# Side-chain swaps in an antibody Fv against a UBP-type domain

The starting design is an antibody Fv modelled against a UBP-type domain-containing protein, where it sits mainly on target loops and the neighbouring helices. Every structure and outcome here comes from computation, with nothing measured in the laboratory.

Target sequence, possibly one domain of the protein: MKQCTHADALPHPEPEPRSETCPECLAEGTDPVQLRLCLVCGHVGCCDSSPRQHATAHHKETGHPVMRTFEPGENWRWCFVDHVLV

Starting design: VH: EVQLVQSGAEVKKPGESLKISCKGSGYTFTDYWIGWVRQMPGKGLEWMGDIFPDSSYTTYSEKFKVQVTISADKSISTAYLQWSSLKASDTAMYYCARDLNGRNPQAGNAYGYWGQGTLVTVSS VL: DIVMTQTPLSLSVTPGQPASISCRSSQSLLGSYGNTYLHWYLQKPGQSPQLLIYKVSNRASGVPDRFSGSGSGTDFTLKISRVEAEDVGVYYCSQNYTGVLTFGQGTKVEIK

Computed backbone of the complex, before any changes:
Amino acid sequence: MKQCTHADALPHPEPEPRSETCPECLAEGTDPVQLRLCLVCGHVGCCDSSPRQHATAHHKETGHPVMRTFEPGENWRWCFVDHVLV
Amino acid sequence: EVQLVQSGAEVKKPGESLKISCKGSGYTFTDYWIGWVRQMPGKGLEWMGDIFPDSSYTTYSEKFKVQVTISADKSISTAYLQWSSLKASDTAMYYCARDLNGRNPQAGNAYGYWGQGTLVTVSS
Amino acid sequence: DIVMTQTPLSLSVTPGQPASISCRSSQSLLGSYGNTYLHWYLQKPGQSPQLLIYKVSNRASGVPDRFSGSGSGTDFTLKISRVEAEDVGVYYCSQNYTGVLTFGQGTKVEIK
């Protein structure tokens, strides 16, 4: 099992979402499939099943390591650096 | 004692460049978004964009994204708003503001702290 | 862009009387986790804007309890139960539902 410490360094409490939807999708005229919340800054971006994959793009631009699902009824977090659920 | 202190008023001519500043103190500068808001004389508030200073991740209003550059220097806790070539229509008051970023569990992304404003006058 | 429409645009109030300002959005501001992305700001004459109410009804720190916010979906109201001289200024509603922030046109409140 990979060990991940990036979740231990996250701000507490977790950031409020900056928006309900993906602002990059709005600007580009694309539709998100699902949404993700960056646990460092509160950015909301579309998932990798979406055409533009803005949550992953946000990680690549910022280095912010951990996101969670932003879908009601789901409860999981993902570390982009270690490629594990956390 | 969160404070946002902006650079002083500017009087410029069309075509000149300008960079105005917003220095944050009393908090961890890299943990919060800084937004920029324009108010033209006698008019309402217009959001221009914001920046997360740890990474300089920047979001712009479509109206402003080709007109201005938002940047930050985290080593001196300062955000910037910059024009490469000013127009007379850029005459306005410019505010920086810091969000609450979830530190108040009910506050959301409202702008809780504001700079004093920088008046930019562009005239021939 | 989500259009925010305030009414009235100007309000003249006798001191001690109530005031009410309406804000309507072109689409619902209710999020899937129950957040409503609607805030109110006050800009007093010659001053920077200040946060007054966030998420519809929550008063910012230091804001007197004569200010209250209510509403849901697309229809929101700011009330001042007893207007005082220090309440003069321009009131703005705003939204951040899409991540592209917009403000209402502003409502100027004056003492009659």

Binder residues carry H: for the heavy chain or L: for the light chain, and residues without a prefix belong to the target. Numbering runs sequentially along each chain, without an antibody scheme.

Much of the binder gathers around target Arg18. H:Asp50 and H:Asp99 form salt bridges with it, H:Trp33 and H:Asn109 lie against it, and L:Asn96 hydrogen-bonds to its backbone. CDR-H2 also covers Cys41, His43 and residues between His58 and His64. The light chain holds Glu20 through hydrogen bonds and rests L:Tyr33 on Phe70, Glu71 and Pro72.

Each step applies swaps chosen by a script to the working design, meaning the best design so far, and is judged against it.

## 1. H:p.Trp33Leu and L:p.Gly31Asn

With H:p.Trp33Leu and L:p.Gly31Asn, the modelled interaction gets much weaker. In CDR-H1, H:Trp33 lies against Arg18 and Cys41 and hydrogen-bonds to the Cys41 backbone, while L:Gly31 in CDR-L1 only grazes Glu20. The variant cannot be placed reliably, so its contacts are unknown. Leucine lacks both the broad ring and the NH donor of tryptophan, a plausible cause, although the light-chain swap may contribute.

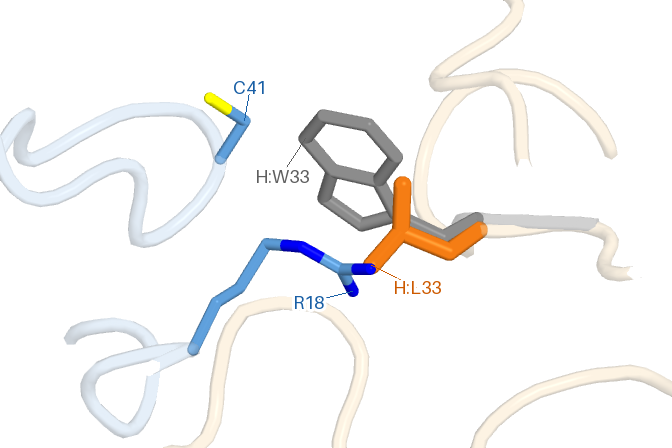
H:p.Trp33Leu is overlaid on the earlier pose beside Arg18 and Cys41, with the old side chain gray, the new one orange and target residues blue. Here and below, any dashes link polar atoms that lie close in one sampled model; a bond that most other predictions lack is treated as absent in the text.

## 2. H:p.Trp33Ala and L:p.Tyr37Asn

Combining H:p.Trp33Ala with L:p.Tyr37Asn is predicted to impair binding severely. L:Tyr37, in CDR-L1, normally rests on Ser19 and Glu20 and hydrogen-bonds to the latter. Asparagine is probably too short to do the same, and alanine leaves only a methyl group in place of the H:Trp33 side chain. No dependable pose emerges, and either lost aromatic could be responsible.

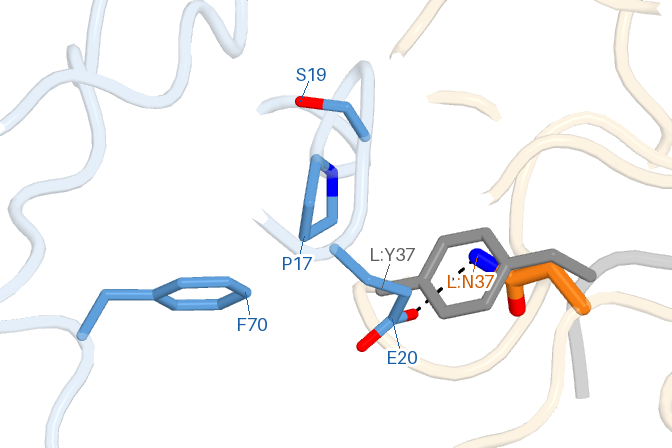
L:p.Tyr37Asn is shown with target Pro17, Ser19, Glu20 and Phe70.

## 3. H:p.Trp33Glu

On its own, H:p.Trp33Glu greatly underperforms in silico. An acid near Arg18 might seem attractive, but the model finds no convincing placement for this variant. Because the swap is isolated, it shows that the position matters. A possible charge pair apparently cannot replace the indole's packing on Arg18 and Cys41 and its backbone hydrogen bond.

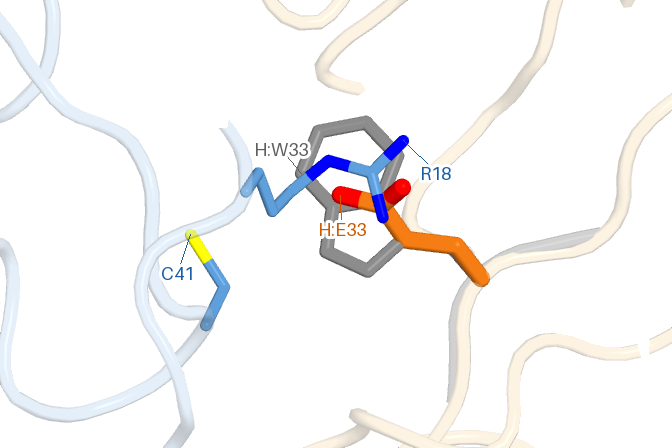
H:p.Trp33Glu is superimposed on the earlier pose near target Arg18 and Cys41.

## 4. H:p.Asn104Glu and H:p.Asn109Pro

The CDR-H3 swaps H:p.Asn104Glu and H:p.Asn109Pro are together predicted to improve binding. Position H:104 makes no persistent target contact before or after. H:Asn109 packs against Arg18 and hydrogen-bonds to the backbone of Pro17 and Arg18, whereas proline merely brushes these residues and Glu16. Elsewhere, H:Arg103 gains a hydrogen bond to the Val40 backbone.

Contacts at the swapped positions do not explain the gain. Proline restricts the backbone and may favor a useful loop shape, but neither swap can be credited alone. Both enter the working design.

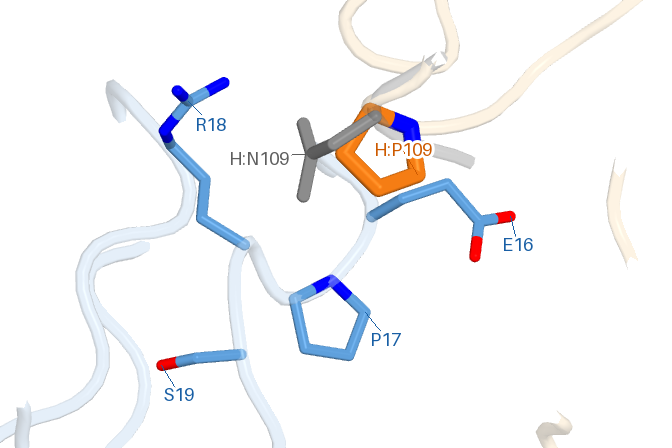
H:p.Asn109Pro appears alongside target Glu16, Pro17, Arg18 and Ser19.

## 5. H:p.Trp33Phe

Predicted binding is reduced by H:p.Trp33Phe. Phenylalanine still lies against Arg18 and Cys41, but its ring has no donor for the Cys41 backbone. Packing also disappears between H:Asp54 and His64 and between H:Tyr57 and Glu61. The penalty is milder than with glutamate, suggesting that an aromatic face does part of the job and the full indole does more. Tryptophan stays.

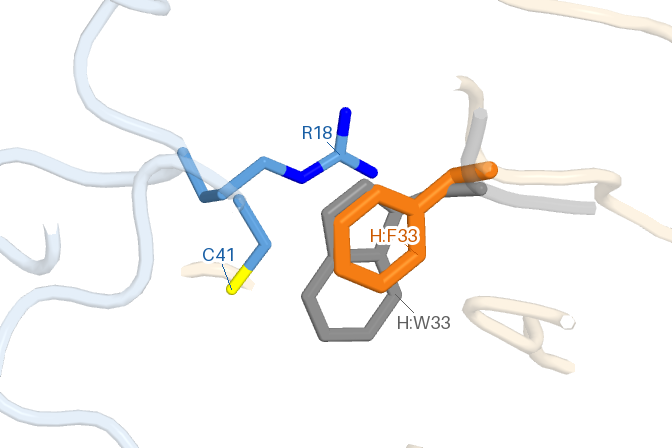
H:p.Trp33Phe is drawn with target Arg18 and Cys41.

## 6. L:p.Asn96Gly

The predicted effect of L:p.Asn96Gly is strongly negative. This CDR-L3 asparagine hydrogen-bonds to the Arg18 backbone, and without it the binder has no reliable pose. Glycine removes the side-chain amide and makes the backbone more flexible, so the swap may both release an anchor and loosen the loop.

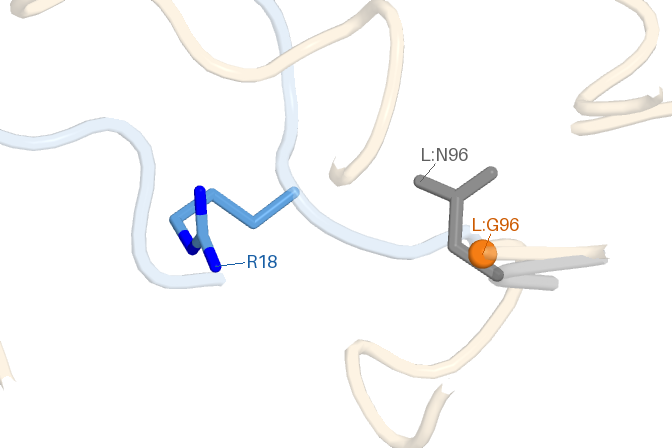
L:p.Asn96Gly is laid over the earlier pose next to target Arg18.

## 7. H:p.Gly102Gln and L:p.Gly31Ala

Pairing H:p.Gly102Gln with L:p.Gly31Ala makes the modelled interaction far weaker. H:Gly102 in CDR-H3 lightly touches Pro13, Glu14 and Glu16, as L:Gly31 does Glu20. Glycine can matter despite such sparse contact, because it fits tight spaces and unusual turns. One of these sites may therefore reject its new side chain, but the variant's placement is too uncertain to say which.

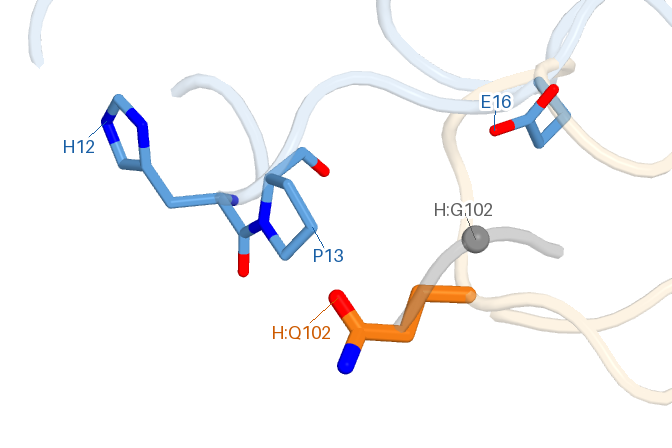
H:p.Gly102Gln is overlaid on the earlier pose with target His12, Pro13 and Glu16.

## 8. H:p.Ser55Thr and H:p.Pro109Arg

The variant carrying H:p.Ser55Thr and H:p.Pro109Arg underperforms in silico by a wide margin. H:Ser55 in CDR-H2 sits against Thr62, where an extra methyl group might crowd the fit. Arginine at H:109 removes proline's constraint and could bring positive charge close to Arg18. Both explanations remain guesses, since the swaps come together and yield no trustworthy pose.

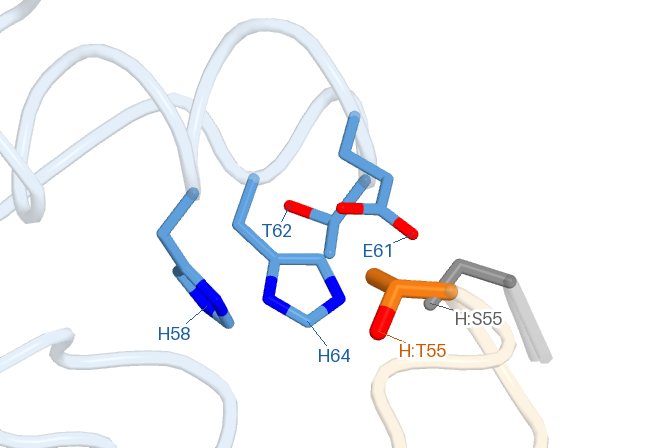
H:p.Ser55Thr is set on the earlier pose among target His58, Glu61, Thr62 and His64.

## 9. H:p.Asp99Trp and H:p.Gly102Met

With H:p.Asp99Trp and H:p.Gly102Met, the modelled interaction gets stronger. Position H:99 trades its salt bridge with Arg18 for packing against the same residue, and methionine at H:102 reaches Cys41. Aromatic rings often suit arginine's flat, charged end, and H:Asp50 remains to supply a countercharge.

These CDR-H3 swaps plausibly fill out the interface, though their shares cannot be separated. The result also shows that H:102 can accept a long side chain. Both are carried forward.

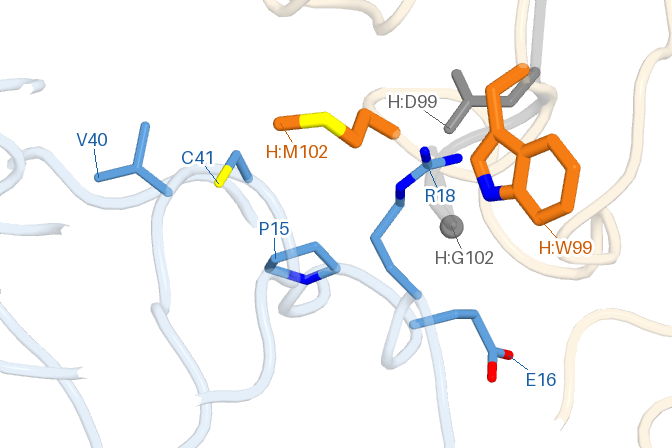
H:p.Gly102Met and H:p.Asp99Trp are shown with target Pro15, Glu16, Arg18, Val40 and Cys41.

## 10. L:p.Val100Leu

The single swap L:p.Val100Leu outperforms the working design in silico. Valine at this CDR-L3 position scarcely reaches Leu26, while leucine, a carbon longer, settles against both Pro23 and Leu26 on a target helix. H:Thr59 now packs against Arg18, L:Tyr97 gains a backbone-to-backbone hydrogen bond with Thr21, and the L:Gly99 backbone bonds to Arg18. A better fit on the nonpolar patch seems to help seat the surrounding interface. Leucine joins the working design.

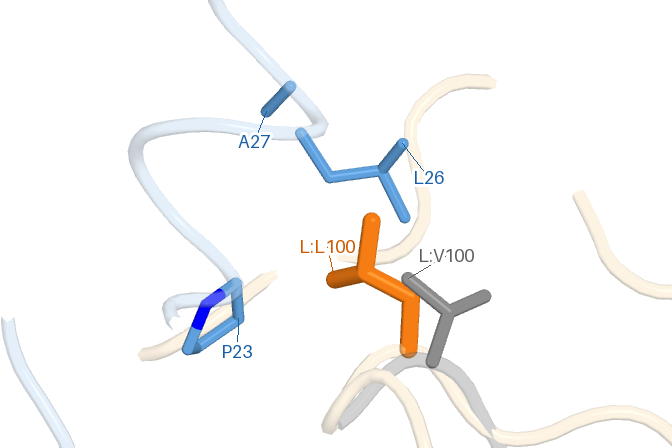
L:p.Val100Leu is drawn beside target Pro23, Leu26 and Ala27.

## 11. L:p.Ser32Thr and L:p.Thr98Leu

Predicted binding is sharply reduced by L:p.Ser32Thr with L:p.Thr98Leu. Threonine at L:32 keeps serine's hydrogen bonds to Glu20 but loses its packing on Pro72, and leucine at L:98 still meets Leu26. Although L:Tyr33 gains a hydrogen bond to the Phe70 backbone, the contacts that H:Thr59, L:Tyr97 and L:Gly99 acquire in step 10 all vanish. Added bulk at either site may shift how the light-chain loops sit.

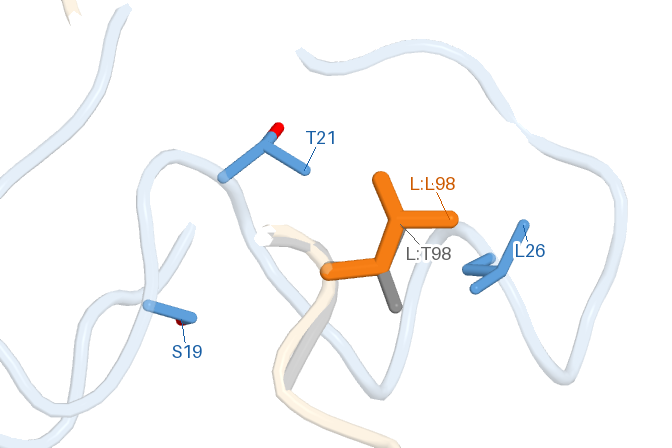
L:p.Thr98Leu appears with target Ser19, Thr21 and Leu26.

## 12. H:p.Pro109Glu and L:p.Gly31Tyr

Together, H:p.Pro109Glu and L:p.Gly31Tyr have a large negative predicted effect. The proline only skims Pro17 and Arg18, and the glycine Glu20, yet their replacement leaves no credible pose. Lost contacts hardly account for this, so altered loop shape or crowding by tyrosine is a more likely cause. Neither swap is isolated, and neither is kept.

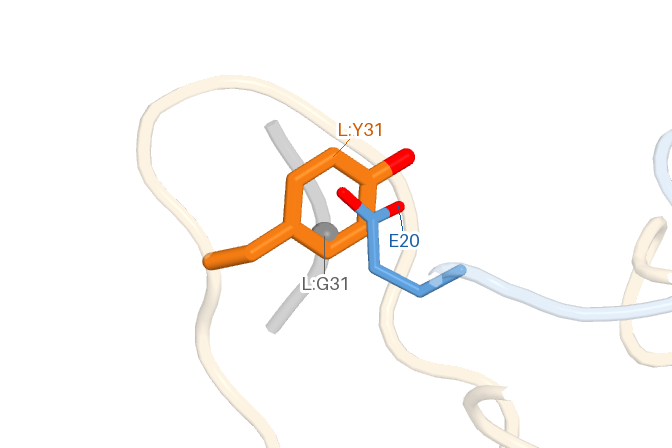
L:p.Gly31Tyr is superimposed on the earlier pose by target Glu20.

## 13. H:p.Trp99Phe

After H:p.Trp99Phe, predicted binding is essentially unchanged. The smaller ring makes only glancing contact with Arg18. H:Met102 moves from Cys41 to Glu16 and Arg18, and H:Arg103 gains a hydrogen bond to the Pro11 backbone. Meanwhile, Arg18 loses its packing with H:Thr59 and its backbone bond to L:Asn96. Gains and losses appear to balance, and the working design keeps tryptophan.

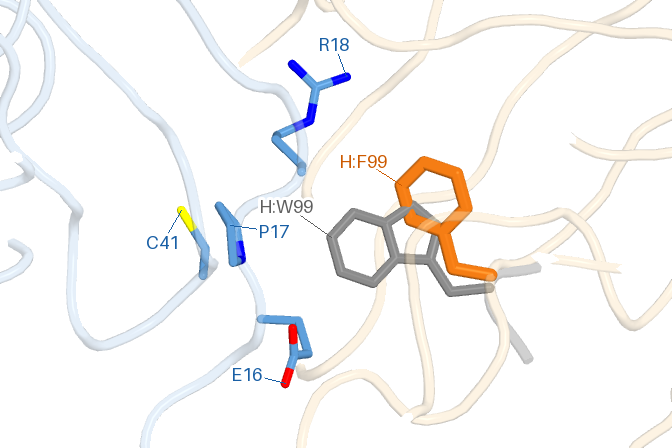
H:p.Trp99Phe is shown among target Glu16, Pro17, Arg18 and Cys41.

## 14. H:p.Asp50Tyr

The swap H:p.Asp50Tyr is predicted to impair binding greatly. H:Asp50 in CDR-H2 provides the remaining salt bridge to Arg18, and the tyrosine variant cannot be positioned with confidence. Step 9 also exchanges an acid for an aromatic, but leaves this aspartate in place. Here the arginine probably loses its charge partner, and the large ring may not fit either.

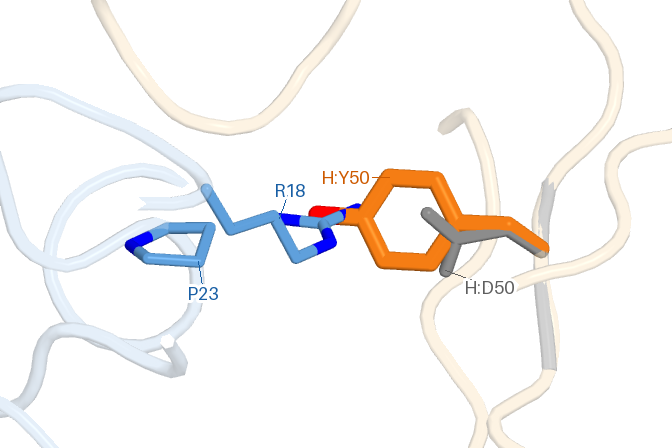
H:p.Asp50Tyr is laid onto the earlier pose near target Arg18 and Pro23.

## 15. H:p.Arg103Phe and L:p.Tyr97Lys

Introducing H:p.Arg103Phe and L:p.Tyr97Lys leaves the modelled interaction much weaker. In the working design, H:Arg103 lies along Pro11, Pro13 and Pro15 and hydrogen-bonds to the backbone of Pro13 and Val40, bonds that a phenyl ring cannot make. L:Tyr97 packs against Glu20 and Thr21 and pairs with their backbone. Lysine could in principle keep that pairing but may pack less well. With no reliable pose, the loss cannot be assigned to either swap.

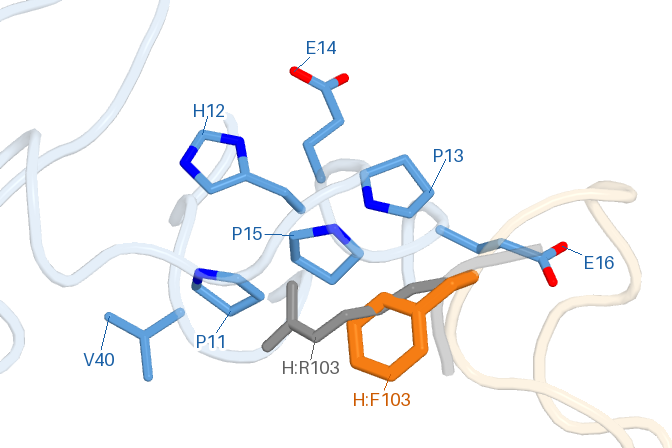
H:p.Arg103Phe is drawn with target Pro11 through Glu16 and Val40.

## 16. L:p.Thr98Gly

The L:p.Thr98Gly variant substantially underperforms in silico. Threonine rests against Leu26, whereas glycine only brushes Ser19, Thr21, Pro23 and Leu26. The side chains of L:Ser32 and L:Tyr37 lose their hydrogen bonds to Glu20, and H:Asp54 stops packing on His64.

New contacts appear, with H:Phe52 meeting Val40, H:Thr59 bonding to Arg18 and L:Tyr37 bonding to the Pro17 backbone, but they evidently do not compensate. Threonine may help hold the light chain in register with the target, and it is retained.

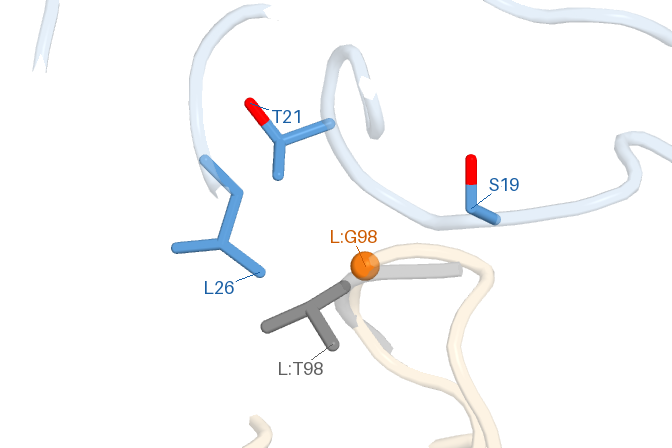
L:p.Thr98Gly is shown beside target Ser19, Thr21 and Leu26.

## The final design

The best design overall is the one from step 10, carrying H:p.Asp99Trp, H:p.Gly102Met, H:p.Asn104Glu, H:p.Asn109Pro and L:p.Val100Leu. Its predicted binding is greatly improved over the start, and its interface is modelled with confidence.

Final design: VH: EVQLVQSGAEVKKPGESLKISCKGSGYTFTDYWIGWVRQMPGKGLEWMGDIFPDSSYTTYSEKFKVQVTISADKSISTAYLQWSSLKASDTAMYYCARWLNMREPQAGPAYGYWGQGTLVTVSS VL: DIVMTQTPLSLSVTPGQPASISCRSSQSLLGSYGNTYLHWYLQKPGQSPQLLIYKVSNRASGVPDRFSGSGSGTDFTLKISRVEAEDVGVYYCSQNYTGLLTFGQGTKVEIK

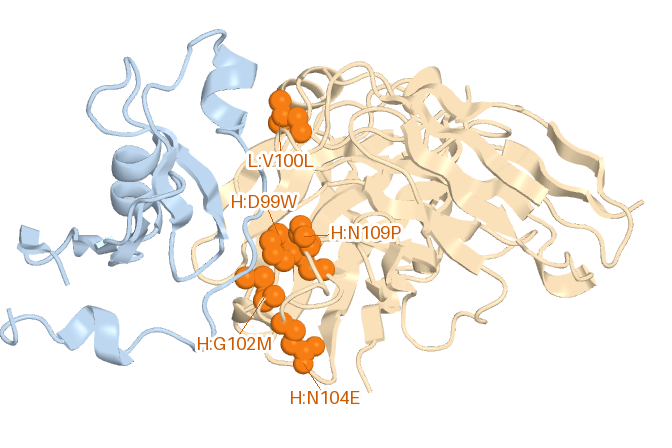
The whole final complex shows the target in pale blue and the binder in pale orange, with side chains that differ from the start as orange spheres.

## What this target wants from a binder

The predictions favor surrounding target Arg18 with both charge and aromatic surface: an acid at H:50, tryptophan at H:33, and tryptophan or phenylalanine at H:99, with asparagine at L:96 near its backbone. In CDR-H3 they also favor methionine at H:102, glutamate at H:104 and proline at H:109, though each arrives as part of a pair. Arginine at H:103 suits the proline-rich target loop and its backbone acceptors.

On the light chain, the models prefer leucine at L:100 against Pro23 and Leu26, threonine at L:98, and hydroxyl groups at L:32 and L:37 for Glu20. The aromatics H:Phe52, H:Tyr57, L:Tyr33 and L:Tyr97 supply further packing, although none is tested alone.

The predictions argue against replacing H:Trp33, giving up the H:Asp50 salt bridge for a bulky ring, or cutting L:Asn96 or L:Thr98 down to glycine. More tentatively, because the evidence comes from paired swaps, they disfavor a charged residue at H:109 and anything larger than glycine at L:31.